The target was the Holliday junction branch migration complex subunit RuvA, from Bacteria candidate phyla.

Target sequence: MIGSLKGIVSEVLPGFMLLDVDGVGYRVHASVPTLASCVSGEERRLYIHDHVREDSRDLYGFPTAADLAMFERLISISGIGPKAALTLLSVGSVEIIRRAIMAGDIALLTSVPGVGTKTAQKIVLEMKGQLVDEPGESMEDRDVVEALMSLGYASAQARAALKQVDVTVTDTSERIRLALKNLSKR

Starting minibinder sequence: SFRRRARRLFREFRRENGGKLNFKNFKKFLKNKKYYKFFFREAGGSPRKIKALARAIFYKFLLE

Predicted structure:
């Protein structure tokens, strides 16, 4: 499973980019704002959802680990596909979408093409419980996850290692040290 | 790979700084050697993200 890609943006097309990694051109689907931020010829790292089906494989790319996490939560909901989830992340930041879910803001969610009232209600019902049941991820922890991914760890692996760190440990350096210790366990 | 290059960078730091292996000195080493381009490509120029990456490199390879 591909967790991240770093390469040269060779083309930007409607709905996806070509990301050249040592001569292999990956087709990476992304949100409109992400594609608009890409410049042909520049190097870019993207966090990847590797969407594998019986008869297809599609890569979805995100500028941050938080965007990836929100996308993966959205598509886990029955009735929400990758296209609708990308559209949600095109109309609002992760934080705006999170707040809309927690507030039960059906109107904001239904403003997105492909998201009807029933789907929006399902998002609120299912994700509000998920977001309440998970400890809030600090901005510092998001940065740590991204740093660990740069060193070759998968997003899920890095997040699990940080989750094991006692919440009373607030110093960023100590949290990173303990997370790396957790990652080295066999 | 970035990990391999980061390990080489840390080995250079260890060689030049001997028994002064702390994160404050690592930051100073990175500034003096102008390694900001190395981090900028990976972290996108965000000082917060660059600091997190530098901390991860330091603790990853300090323990090895």
């Amino acid at each position: 499973m591909i967790g991240s890609l770093k390469g040269i943006v060779s083309e930007v097309l409607p709905g996806f980019m070509l990301l050249d990694v040592d001569g292999v051109g990956y087709r990476v689907h992304a949100s409109v704002p992400t594609l608009a931020s890409c410049v042909s010829g520049e190097e870019r790292r993207l966090y990847i959802h590797d969407h594998v089906r019986e008869d297809s494989r599609d890569l979805y790319g995100f500028p941050t680990a938080a965007d990836l996490a929100m996308f993966e939560r959205l598509i886990s909901i029955s009735g929400i596909g990758p296209k609708a989830a990308l559209t949600l992340l095109s109309v609002g930041s992760v934080e705006i979408i999170r707040r809309a879910i927690m507030a039960g803001d059906i109107a904001l969610l239904t403003s997105v093409p492909g998201v009807g009232t029933k789907t929006a209600q399902k998002i609120v019902l299912e994700m509000k419980g998920q977001l309440v049941d998970e400890p809030g991820e600090s901005m510092e922890d998001r940065d740590v996850v991204e740093a660990l991914m740069s060193l070759g760890y998968a997003s899920a692996q890095a997040r699990a290692a940080l989750k094991q760190v006692d919440v009373t440990v607030t110093d960023t350096s100590e949290r990173i040290r303990l997370a790396l210790k957790n990652l080295s366990k066999r | 790979s970035f990990r391999r290059r980061a390990r080489r960078l840390f080995r250079e730091f260890r060689r030049e700084n001997g028994g002064k292996l702390n994160f404050k000195n690592f930051k100073k080493f990175l500034k003096n050697k102008k390694y900001y381009k190395f981090f900028f490509r990976e972290a996108g120029g965000s000082p917060r993200k660059i600091k997190a990456l530098a901390r991860a490199i330091f603790y990853k390879f300090l323990l090895e």

Nothing was tested at the bench, and all structures and effects on binding described here are computed predictions.

The mutant F2R/R48D was predicted to be strongly deleterious. In the starting design, Phe2 of binder helix 1 lay against target Ser150 and Leu151, while Arg48 of helix 4 rested on target Met139 and formed a salt bridge with Asp143. The mutant could not be placed reliably on the target. An aspartate facing Asp143 would turn attraction into repulsion, and Arg2 would bring charge beside a leucine, but the two effects were not separated. The starting sequence remained the working design.

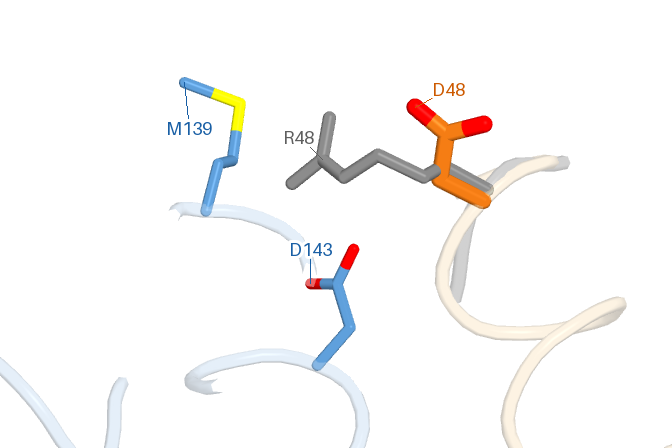
R48D, overlaid on the earlier design's pose near target Met139 and Asp143, with the old side chain in gray, the new one in orange and target residues in blue. In every panel, a dashed line is a polar contact in that particular model; the text follows the consensus of the predictions, so the two can differ.

Y59L was predicted to be neutral. Tyr59, in binder helix 4, had packed against target Ser173 and Arg177, and leucine kept Ser173 while trading Arg177 for Ile176. An aliphatic side chain could apparently stand in for the ring, although the edit was not adopted.

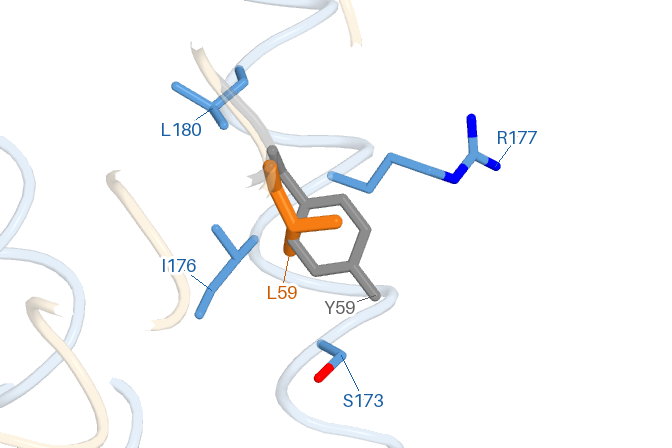
Y59L beside target Ser173, Ile176, Arg177 and Leu180.

For F2Y/R3Y, the predicted effect was deleterious. Binder Phe2 and Arg3 had both touched target Leu151, and with tyrosines in their place no dependable pose emerged. The added hydroxyl at position 2 or the rigid ring at position 3 may have fitted poorly against this nonpolar residue.

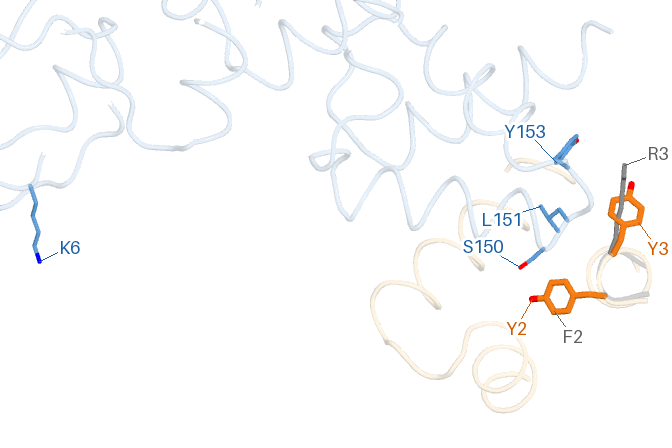
F2Y/R3Y with target Lys6, Ser150, Leu151 and Tyr153.

R3I/A52L/L53Q was predicted to be deleterious. The original residues had met target Leu151, Asp143 and Ala147, respectively, but the mutant's binding mode was uncertain. Glutamine may have been too polar to cover Ala147, or leucine too bulky for position 52 in helix 4, though no edit could be singled out.

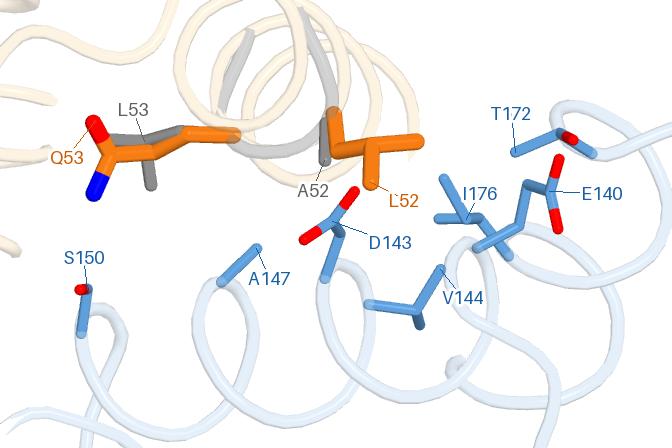
A52L/L53Q, overlaid on the earlier design's pose, with target Glu140, Asp143, Val144, Ala147, Ser150, Thr172 and Ile176.

The prediction for K49R was neutral. Lys49, in binder helix 4, had formed a salt bridge with target Glu146, and arginine preserved it while also pairing with Asp143. Because binder Arg48 already engaged Asp143, further positive charge there may have added little. Lysine was retained.

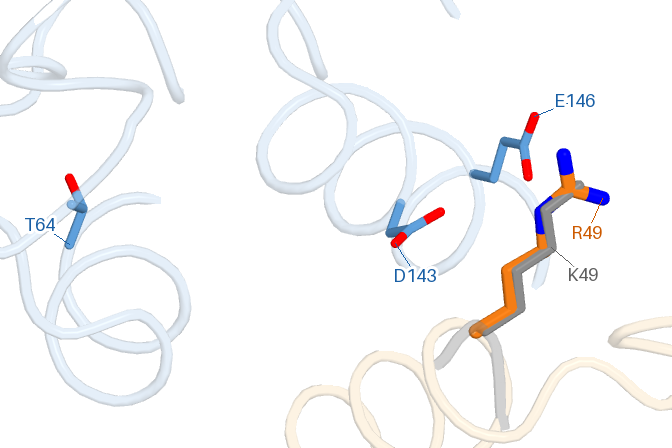
K49R near target Thr64, Asp143 and Glu146.

A52V was predicted to be beneficial. Binder Ala52 had packed only against target Asp143, whereas valine also reached Val144. Its extra methyl groups probably filled a small nonpolar gap between the helices. This mutant became the working design.

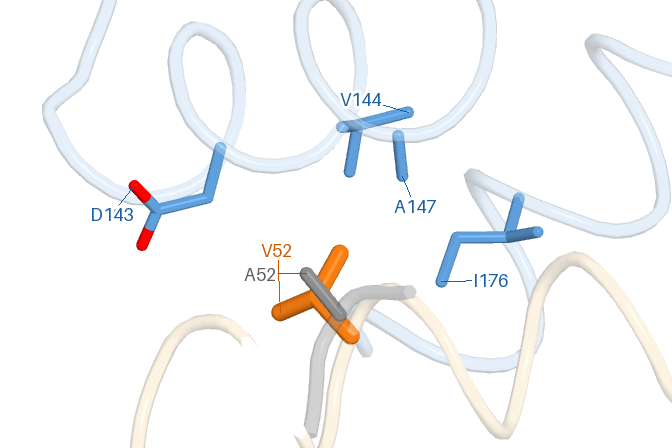
A52V among target Asp143, Val144, Ala147 and Ile176.

A strongly deleterious effect was predicted for K49R/L53E. Binder Lys49 had paired with target Glu146 and Leu53 had covered Ala147, but the mutant yielded no trustworthy pose. Since K49R alone had been tolerated in the earlier design, L53E was the likelier cause. It would press a carboxylate against a methyl group, close to the acidic Asp143 and Glu146.

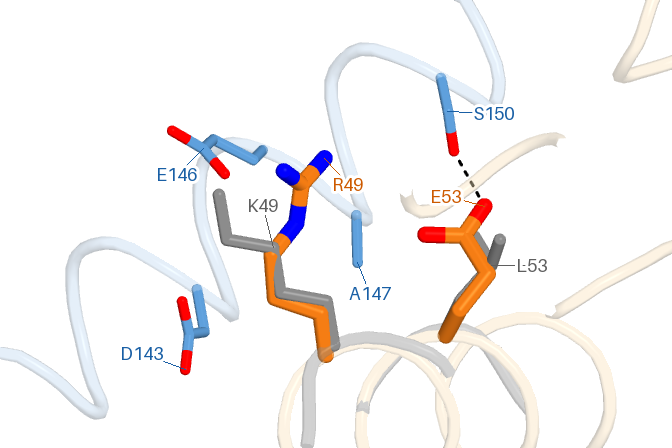
K49R/L53E with target Asp143, Glu146, Ala147 and Ser150.

K49P/Y59I was predicted to be deleterious. Binder Pro49 touched target Asp143 but lacked the lysine's salt bridge to Glu146. Ile59 gave up the tyrosine's contact with Ser173, kept Arg177 and gained Ile176 and Leu180. The missing charge pair, or proline's strain on the helix, may have outweighed this new packing, although neither edit was examined alone.

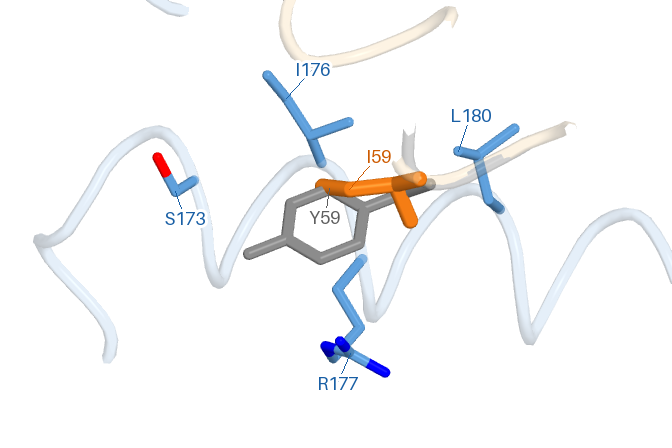
Y59I beside target Ser173, Ile176, Arg177 and Leu180.

The single edit A56G was predicted to be deleterious. Ala56, in binder helix 4, had only grazed target Ala147, Leu151, Ile176 and Leu180, and glycine lost the contact with Ala147. Removing the methyl group probably left a void over this hydrophobic patch and made the helix less stable.

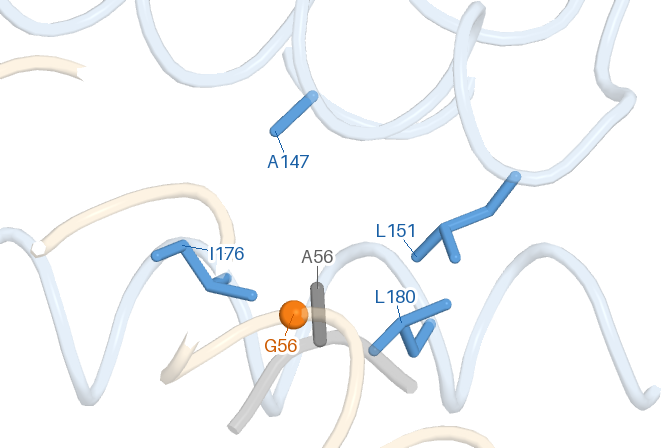
A56G facing target Ala147, Leu151, Ile176 and Leu180.

For L53V, the predicted outcome was deleterious. Valine, like leucine, packed against target Ala147. Elsewhere, binder Glu42 in helix 3 lost its hydrogen bond to target Ser150, while Lys49 gained packing against Asp143. The shorter, β-branched side chain may have shifted how the binder sat, suggesting that hydrophobicity alone was insufficient at position 53.

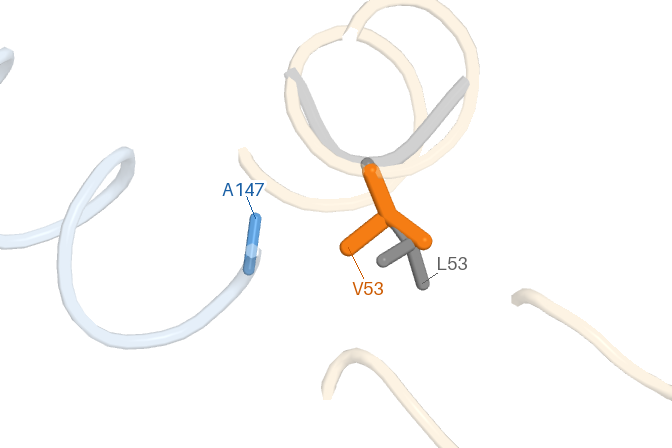
L53V at target Ala147, with the old binder overlaid on the new pose.

F2W/V52E/Y59N was predicted to be strongly deleterious. In the working design, Phe2 lay on target Ser150, Val52 on Asp143 and Val144, and Tyr59 on Ser173 and Arg177. The mutant had no well-defined placement. Glu52 would set a negative charge against Asp143 and sacrifice nonpolar packing, and Asn59 would cover less surface than tyrosine, but their separate contributions were unresolved.

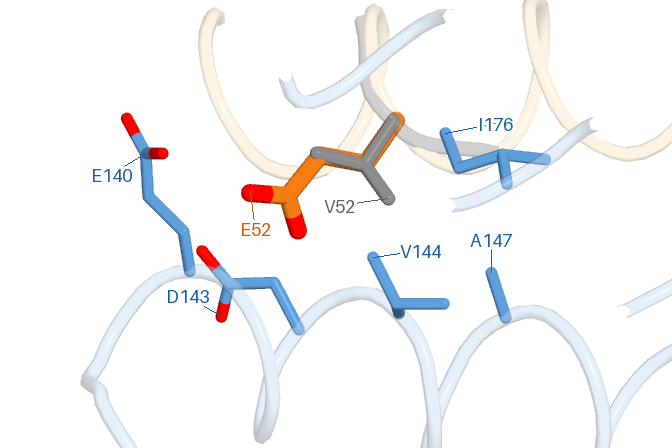
V52E, overlaid on the earlier design's pose, with target Glu140, Asp143, Val144, Ala147 and Ile176.

A deleterious effect was predicted for F2W/F61I. Binder Trp2 only brushed target Ser150, against which phenylalanine had packed, and Ile61 in helix 4 lost the faint contact of Phe61 with Leu151. Binder Ile57 and Leu63 gained packing against target Leu151 and Leu180, respectively. This rearrangement apparently did not compensate for replacing the two phenylalanines.

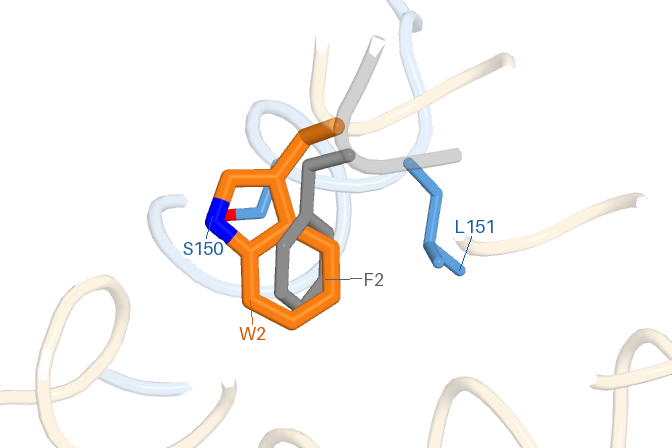
F2W near target Ser150 and Leu151.

Y59K was predicted to be deleterious. Binder Lys59 packed against target Ser173 and Ile176 instead of Ser173 and Arg177, and binder Arg55 lost its hydrogen bond to Ser173. Leucine had made the same exchange of partners without penalty, so the cost probably came from placing a positive charge near Ile176 and Arg177, or from the lost hydrogen bond.

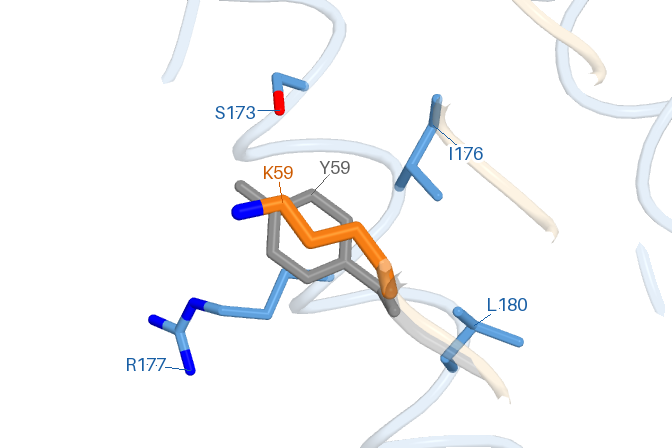
Y59K beside target Ser173, Ile176, Arg177 and Leu180.

E12R/R55L/I57V was predicted to be beneficial. In binder helix 4, Leu55 kept the arginine's packing against target Ser173 and Ile176 but not its hydrogen bond to Ser173. Position 57 still touched Leu151 only lightly, position 12 in helix 1 had no persistent target contact before or after, and Lys49 gained packing against Asp143. Leucine plausibly suited the nonpolar Ile176 better than arginine did, but the gain could not be assigned to one edit. All three were carried into the working design.

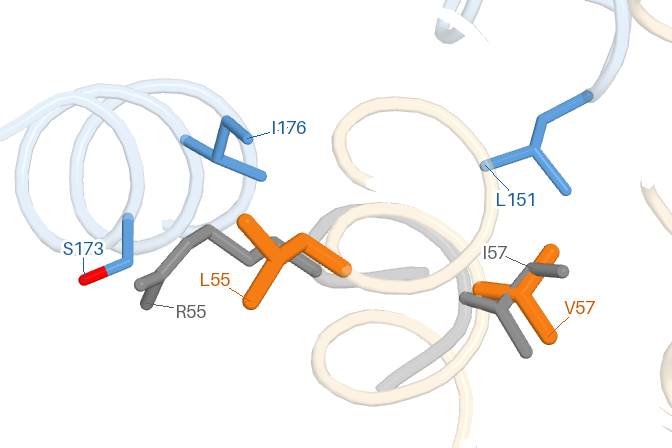
R55L/I57V with target Leu151, Ser173 and Ile176, the old binder overlaid on the new pose.

For F38L/L63M, the predicted effect was beneficial. Neither position 38 in binder helix 3 nor position 63 in helix 4 held a lasting contact with the target, before or after, so the contacts did not explain the gain. Both edits were kept.

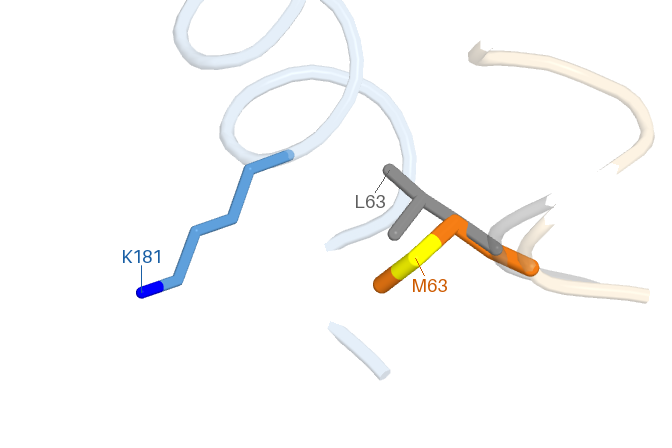
L63M near target Lys181.

The best design overall carried E12R/F38L/A52V/R55L/I57V/L63M. It was predicted to be a large improvement on the starting design, and its interface was modelled with confidence.

Final sequence: SFRRRARRLFRRFRRENGGKLNFKNFKKFLKNKKYYKLFFREAGGSPRKIKVLALAVFYKFLME

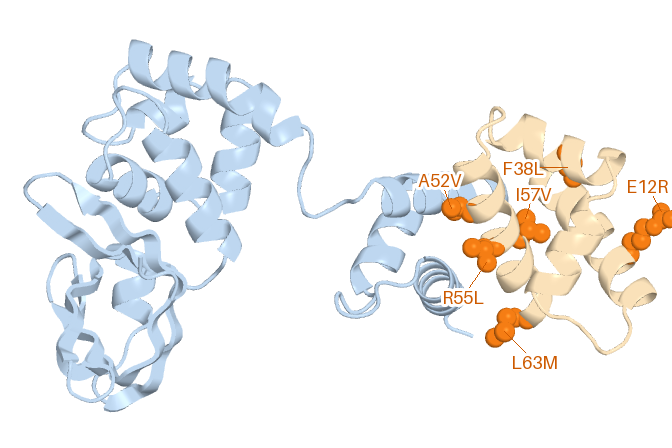
The whole final complex, with the target in pale blue, the binder in pale orange and side chains that differ from the start as orange spheres.

Overall, the predictions favored a binder whose helix 4 laid closely fitting nonpolar side chains across the target's helices. Valine at position 52 met target Asp143 and Val144, leucine at 53 covered Ala147, and alanine at 56 faced the patch around Leu151 and Ile176. Leu55, introduced only alongside other edits, lay on Ser173 and Ile176. Position 59 accepted leucine or tyrosine, the latter packing against Arg177 and hydrogen-bonding to Ser173 in the final model.

Around this core, the favored design offered positive charges at positions 48 and 49 to target Asp143 and Glu146, with lysine or arginine serving at 49. Binder Glu42 and Lys60, never varied, hydrogen-bonded to target Ser150 and Tyr153, respectively, and Lys60 also lay across Leu151 and Leu180. Binder Phe2 covered Ser150, while Arg3 and Phe61 rested on Leu151.

The predictions disfavored shortening positions 53 or 56 and placing lysine at 59. On the less direct evidence of combined edits, they also argued against acidic residues at 48, 52 or 53, proline at 49, and replacement of Phe2 or Arg3.